Scientist: The target is a carboxypeptidase regulatory-like domain-containing protein from an Acidobacteriota bacterium: MWNRRRLLACLLLGSSSLWAKKKKKKAAKDENLGLLTGTVFQSSGFSLPGAKVTATAEDDPKVKFETISDGRGEFSFRAPAGAEPGSARRYKVRAEAKGFQPGEKSADVYLAQRTNMNLLLSPEKAQ

The starting nanobody, numbered sequentially along its chain, is: QVQLQESGGGLVQPGGSLRLSCAASGRTSNIVFMSWFRQAPGKEREFVAVAKRRGNDAFYADSVQGRFTVSRDDAKNTVYLQMNSLKPEDTAVYYCAIEILTGKGRLEPYWGQGTQVTVSA

Predicted starting complex, target first:
């Protein structure tokens, strides 16, 4: 009987504190956005429409966004920026398309600023 | 209806510079991308650089980053490639290419005929 009451009290107190802190952090993150834009090109030199583009925060893999490059090969994300003014949040940006090797670059996102980047995909070699 | 003419190629010593130009004529409204490619003997054509509509939207292959500068003059429908610190491995035929946005919302590509750049050791 001792173990049940103590375990319940510890779990409840610990869990409540962690969850409240996590909710607060999540809400603040959603309000601090920057714009991450770019173009996917292929090594033959044309823009590459229809590429899957994924941006994942390097400091938190749960912060992840996905889109498809448009008819000009362009993509955009509204993504959480650095927690403090003037600080950056770094994302790994990956593009994938059928018949191409994946391309990946890092980008820094600043509060209320546009970050522009580009990705170049090379064809998969046939063997 | 769209013609691309490259110029400025030639023979240069290692460490030298060249400036390529490519003028587009014909039905050239809404040029979105102006690009340079190159093809060395026995190799596949490779991307070199692209000028988007604004100069700060330029993008380069890693092999030329910091040595080559692409720019465009939209009033003349002309793209330039300034090539500095040239190396023998830059020897290739250089091709201009453009992508024009059509009324159907698709990009249509056009190629130039190429200009030879030779960097002799």

Colleague: All structures and outcomes here are computed, and none has been checked by experiment.

Scientist: The nanobody's P109, in CDR3, rests against target F46. Would P109→V be a step backward?

Colleague: Yes, predicted binding worsens, and no reliable pose emerges. Proline's ring may help shape the loop there.

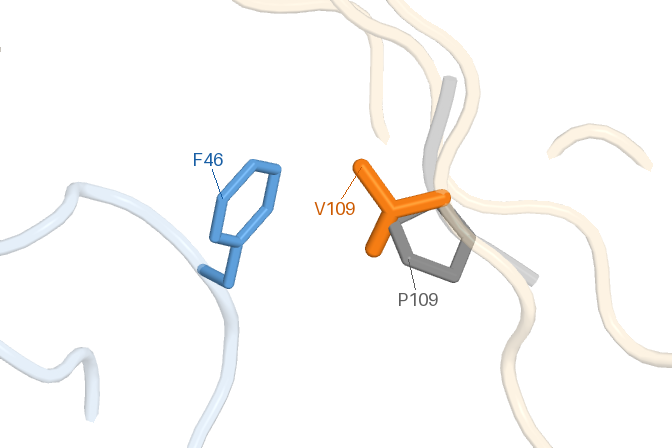
P109→V beside target F46, with the old side chain gray, the new one orange and target residues blue. Each close-up shows one of several predicted models, with close polar atoms joined by dashes; the text goes by what most predictions agree on, which may be fewer bonds.

Scientist: F33, in CDR1, lies against target F41 and S47. How would binding shift with F33→Y?

Colleague: It is predicted to strengthen, so this mutant becomes the parent. Tyrosine keeps both contacts, adds packing on target R72 and hydrogen-bonds to its backbone. The added hydroxyl probably anchors the ring.

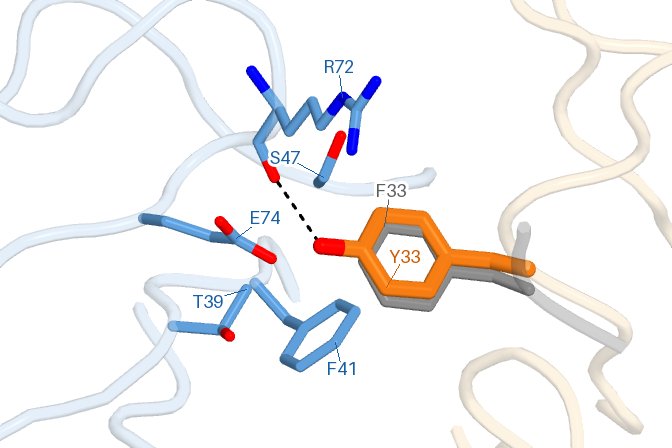
F33→Y with target T39, F41, S47, R72 and E74.

Scientist: Y110, in CDR3, only grazes target F46. Is complex formation favoured or disfavoured by Y110→N?

Colleague: Neither, in the predictions, so the parent stays. Asparagine also just brushes F46, suggesting this ring matters little. A new hydrogen bond from Y33 to target E74 brings no clear gain.

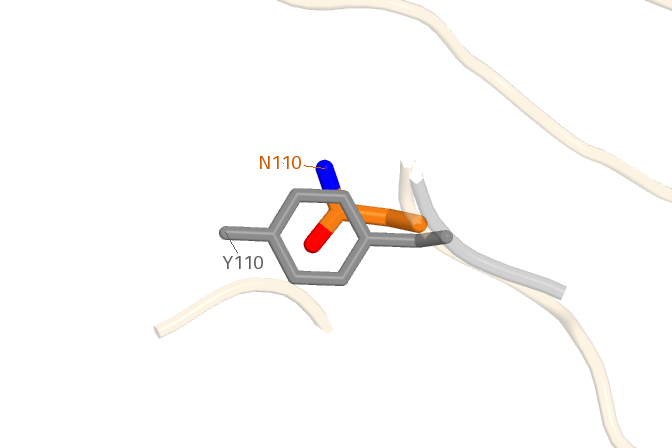
Y110→N, with no target residue near enough to draw.

Scientist: In CDR3, L101 skims target R72, while P109 meets F46. Should L101→M/P109→Y be considered a downgrade?

Colleague: No, essentially a lateral move by prediction, and it isn't kept. Methionine packs against R72, tyrosine against F46, and Y33 again bonds to E74. Proline is evidently replaceable, though the two mutations could offset each other.

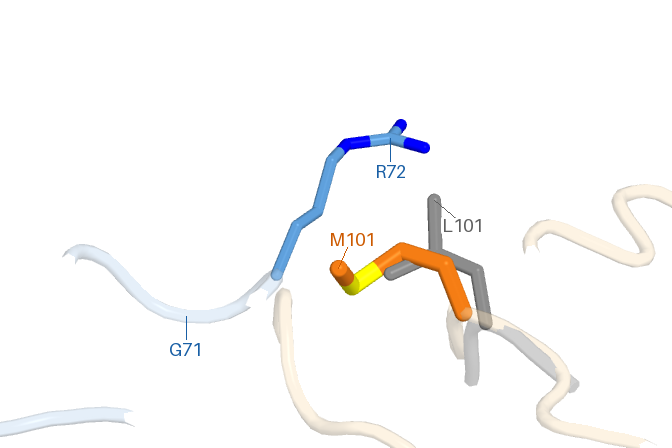
L101→M with target G71 and R72.

Scientist: Would P109→F alone, at that F46 contact, set us back?

Colleague: Yes, predicted binding worsens sharply, with no dependable pose. The contacts don't explain why phenylalanine fails where tyrosine, accompanied by M101, was tolerated.

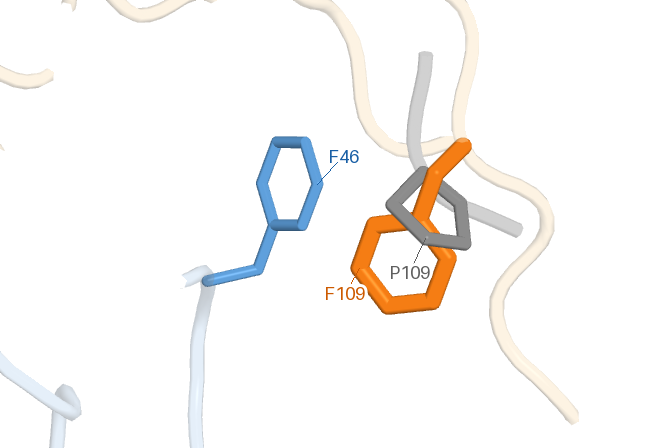
P109→F beside target F46.

Scientist: Y33 touches target F41, S47 and R72, D57 in CDR2 hydrogen-bonds to N116, and I98 in CDR3 grazes F46. What would Y33→W/D57→S/I98→F do to binding?

Colleague: It would likely weaken greatly, and the model cannot place the nanobody with confidence. Two enlarged side chains might crowd the site, but no single mutation can be blamed.

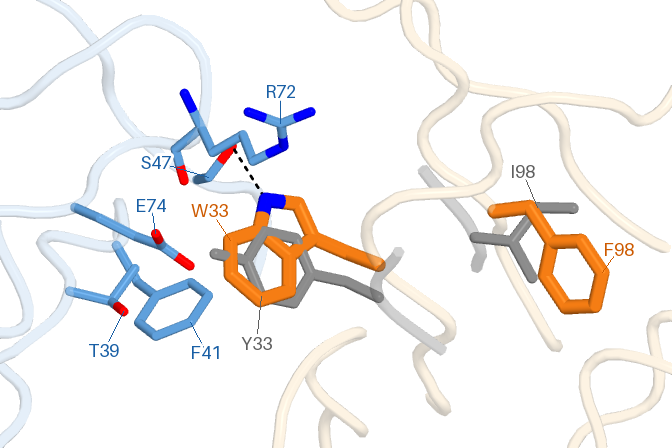
Y33→W and I98→F with target T39, F41, S47, R72 and E74.

Scientist: In CDR2, R53 sits near target R72, another positive charge, and F59 lies on F41, N118 and L120. Does R53→H/F59→L favour the complex?

Colleague: It does in the model, giving a new parent. Histidine makes no lasting contact, leucine keeps all three, and framework F37 gains packing on target S44. Reduced repulsion or leucine's fit could be responsible, but they aren't separated here.

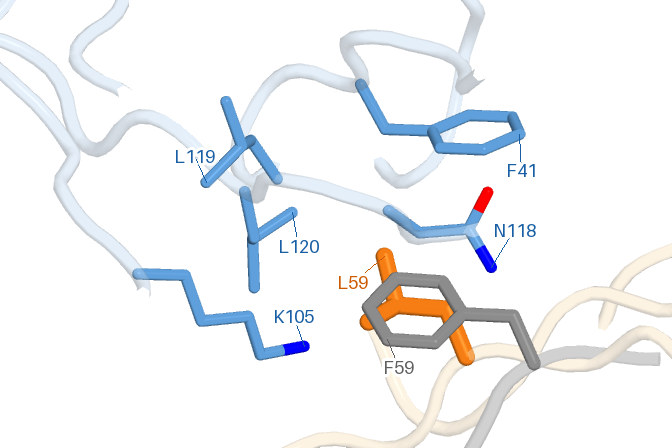
F59→L with target F41, K105, N118, L119 and L120.

Scientist: V50, in CDR2, touches target F41, L59 covers F41, N118 and L120, and L101 skims R72. Is V50→L/L59→Y/L101→Y a downgrade?

Colleague: Yes, a large predicted downgrade. The new residues keep those partners, but framework F37 loses target S44 and framework F47 loses L120. The combined bulk may push the framework away.

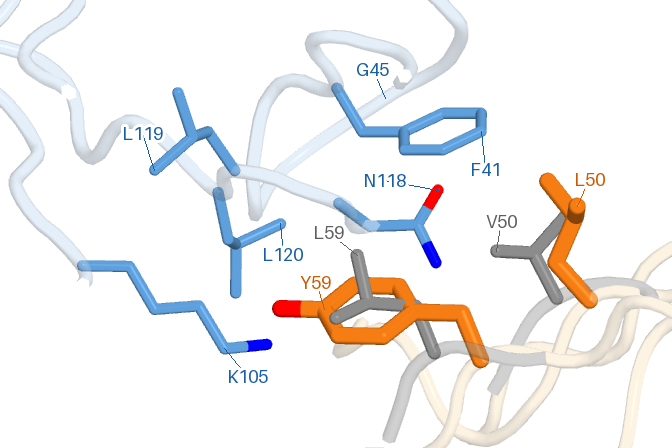
L59→Y and V50→L with target F41, G45, K105, N118, L119 and L120.

Scientist: E99, in CDR3, packs against target F46 and hydrogen-bonds to both the side chain and backbone of S47. Would E99→Q be a step backward?

Colleague: Yes, predicted binding is far worse. Glutamine drops the charge yet keeps all those contacts, while F37 loses target S44. That hardly explains so large a fall.

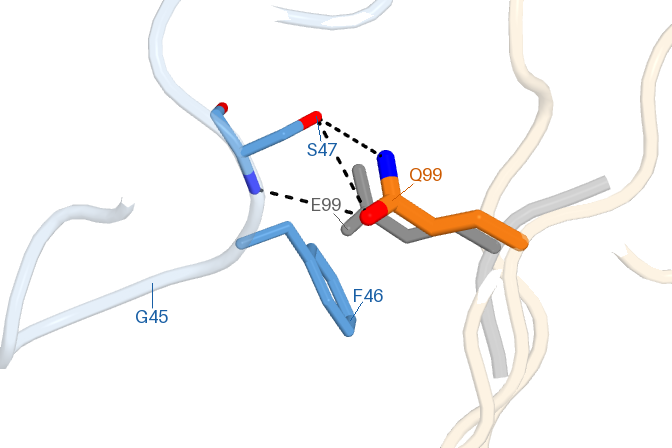
E99→Q with target G45, F46 and S47.

Scientist: How would binding shift if L59, on target F41, N118 and L120, took on L59→R?

Colleague: It would likely weaken severely, with no credible pose. A positive charge probably suits this largely nonpolar patch poorly, especially with target K105 nearby.

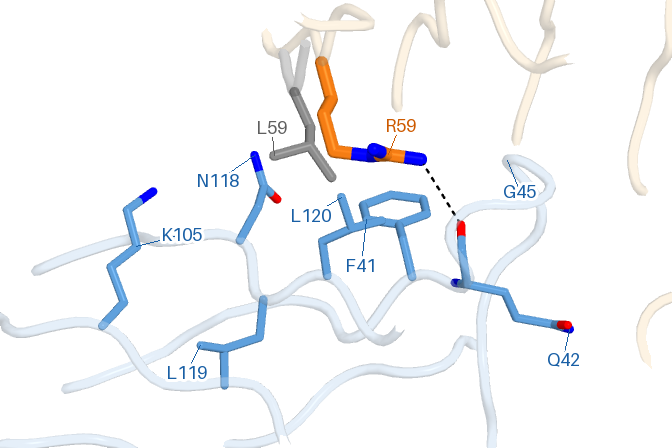
L59→R with target F41, Q42, G45, K105, N118, L119 and L120.

Scientist: Y33 contacts target F41, S47 and the R72 backbone, D57 bonds to N116, and E99 holds F46 and S47. Is the complex favoured or disfavoured by Y33→N/D57→G/E99→Q?

Colleague: Favoured, the predictions say, and this becomes the parent. N33 hydrogen-bonds to S47, G57 has no stable contact, and Q99 keeps glutamate's partners. The nanobody's V32 and H53 now pack on R72, and K52 bonds to the backbone of target M117, although F47 and L59 lose L120. The smaller residues may let the loops settle differently. Since E99→Q alone fared badly, its effect seems to depend on its companions.

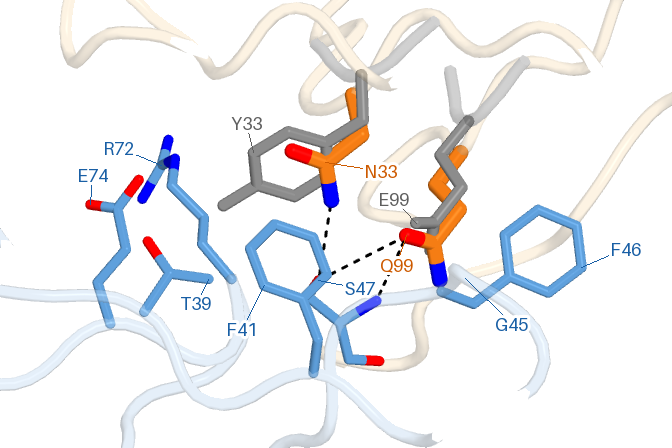
Y33→N and E99→Q with target T39, F41, G45, F46, S47, R72 and E74.

Scientist: L59 now touches target F41 and N118. Should the reversion L59→F count as a downgrade?

Colleague: No, the model makes it a sideways move, and leucine stays. Phenylalanine regains L120 without clear benefit, so either hydrophobic side chain appears adequate.

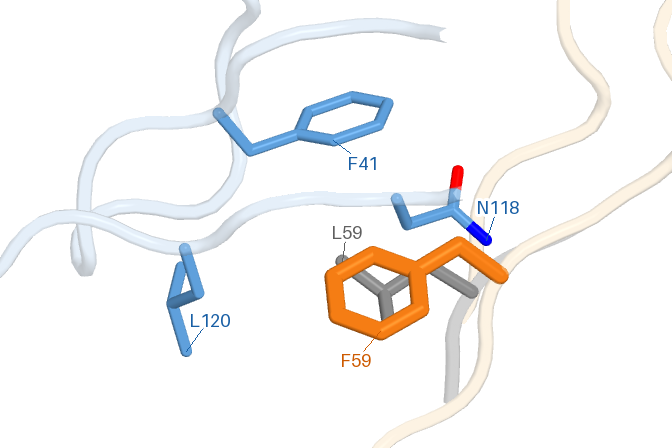
L59→F with target F41, N118 and L120.

Scientist: H53 leans on target R72, G105 in CDR3 has no regular partner, and P109 meets F46. Would H53→K/G105→E/P109→Y lose ground?

Colleague: Yes, predicted binding falls steeply and no trustworthy pose remains. Replacing both a glycine and a proline could reshape CDR3, though the three effects can't be untangled.

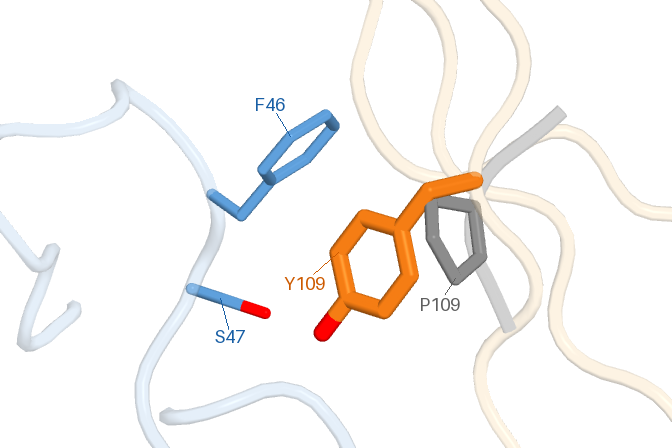
P109→Y with target F46 and S47.

Scientist: A58, in CDR2, hydrogen-bonds through its backbone to target N118. How would binding respond to A58→T?

Colleague: It would likely weaken a great deal. Threonine only brushes N118, K52 loses its bonds to target N116 and M117, and Q99 loses one to S47. New contacts, from F47 to target S44, K52 to T39 and N56 to E74, don't compensate. The branched side chain may shift CDR2 against the target's strand.

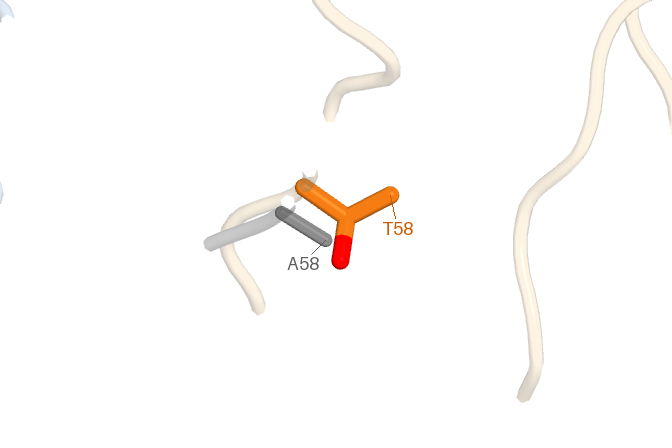
A58→T, with no target residue close enough to show.

Scientist: V50 rests on target F41. Is complex formation favoured by V50→Y?

Colleague: It is strongly disfavoured in the model, which finds no convincing pose. There is probably little room beside F41, consistent with the earlier mutant containing V50→L.

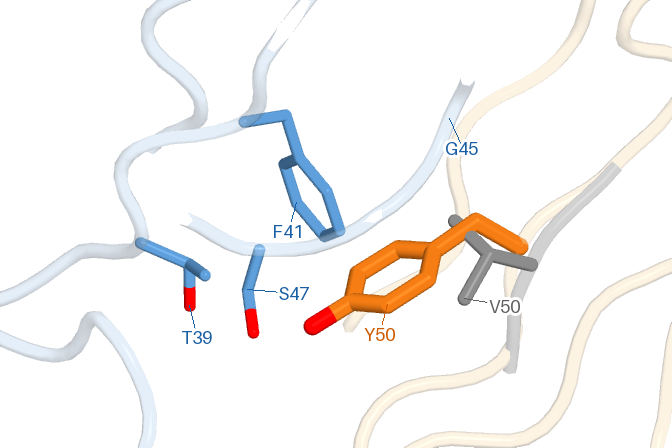
V50→Y laid onto the parent's pose, with target T39, F41, G45 and S47.

Scientist: H53 packs against target R72. Would the reversion H53→R be a downgrade?

Colleague: No, a predicted upgrade, and it is kept. Arginine packs on R72 and forms a salt bridge with target E74, which plausibly outweighs the like-charge repulsion. K52 also gains packing on target T39, N56 packs on N116, and the G55 backbone bonds to R114. The starting arginine lacked that bridge, so its value seems to depend on the surrounding loops.

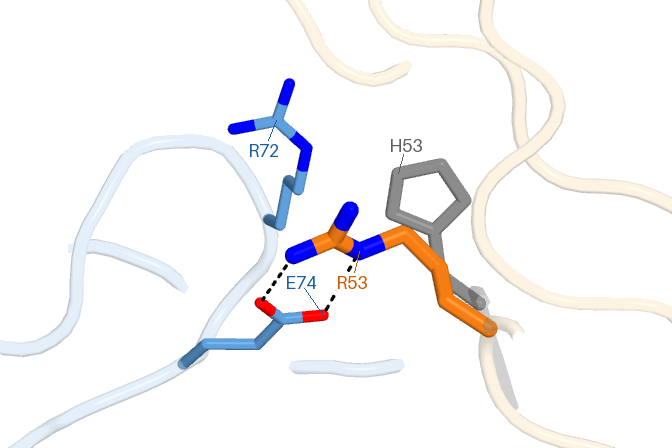
H53→R with target R72 and E74.

Scientist: Which design comes out best overall?

Colleague: That last mutant, which is F33→N/D57→G/F59→L/E99→Q relative to the start. It has a confidently modelled interface and is predicted to bind far better: QVQLQESGGGLVQPGGSLRLSCAASGRTSNIVNMSWFRQAPGKEREFVAVAKRRGNGALYADSVQGRFTVSRDDAKNTVYLQMNSLKPEDTAVYYCAIQILTGKGRLEPYWGQGTQVTVSA

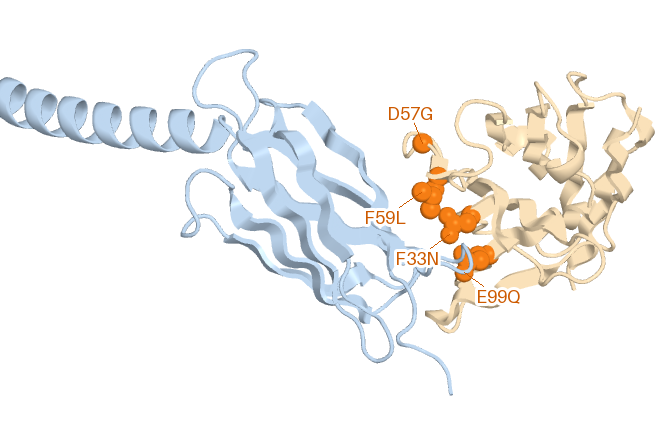
The final complex, target pale blue and nanobody pale orange, with side chains that differ from the start as orange spheres.

Scientist: So what does this target want from a binder?

Colleague: The predictions favour nonpolar cover for two phenylalanines. Target F41 takes a compact valine at nanobody position 50 and leucine or phenylalanine at 59. Target F46 is surrounded by F37, A97, Q99, P109 and W111, with proline the safest choice at 109.

Polar contacts complete the interface. K52 bonds to target T39, N116, M117 and N118, while the backbone of a small A58 holds N118. N33 and Q99 bond to S47, a pairing favoured together with G57. V32, L101 and L107 pack on target R72, and arginine suits position 53 when it can reach E74.

The predictions argue against extra bulk at 50, threonine at 58, arginine at 59, valine or phenylalanine at 109, and E99→Q on its own.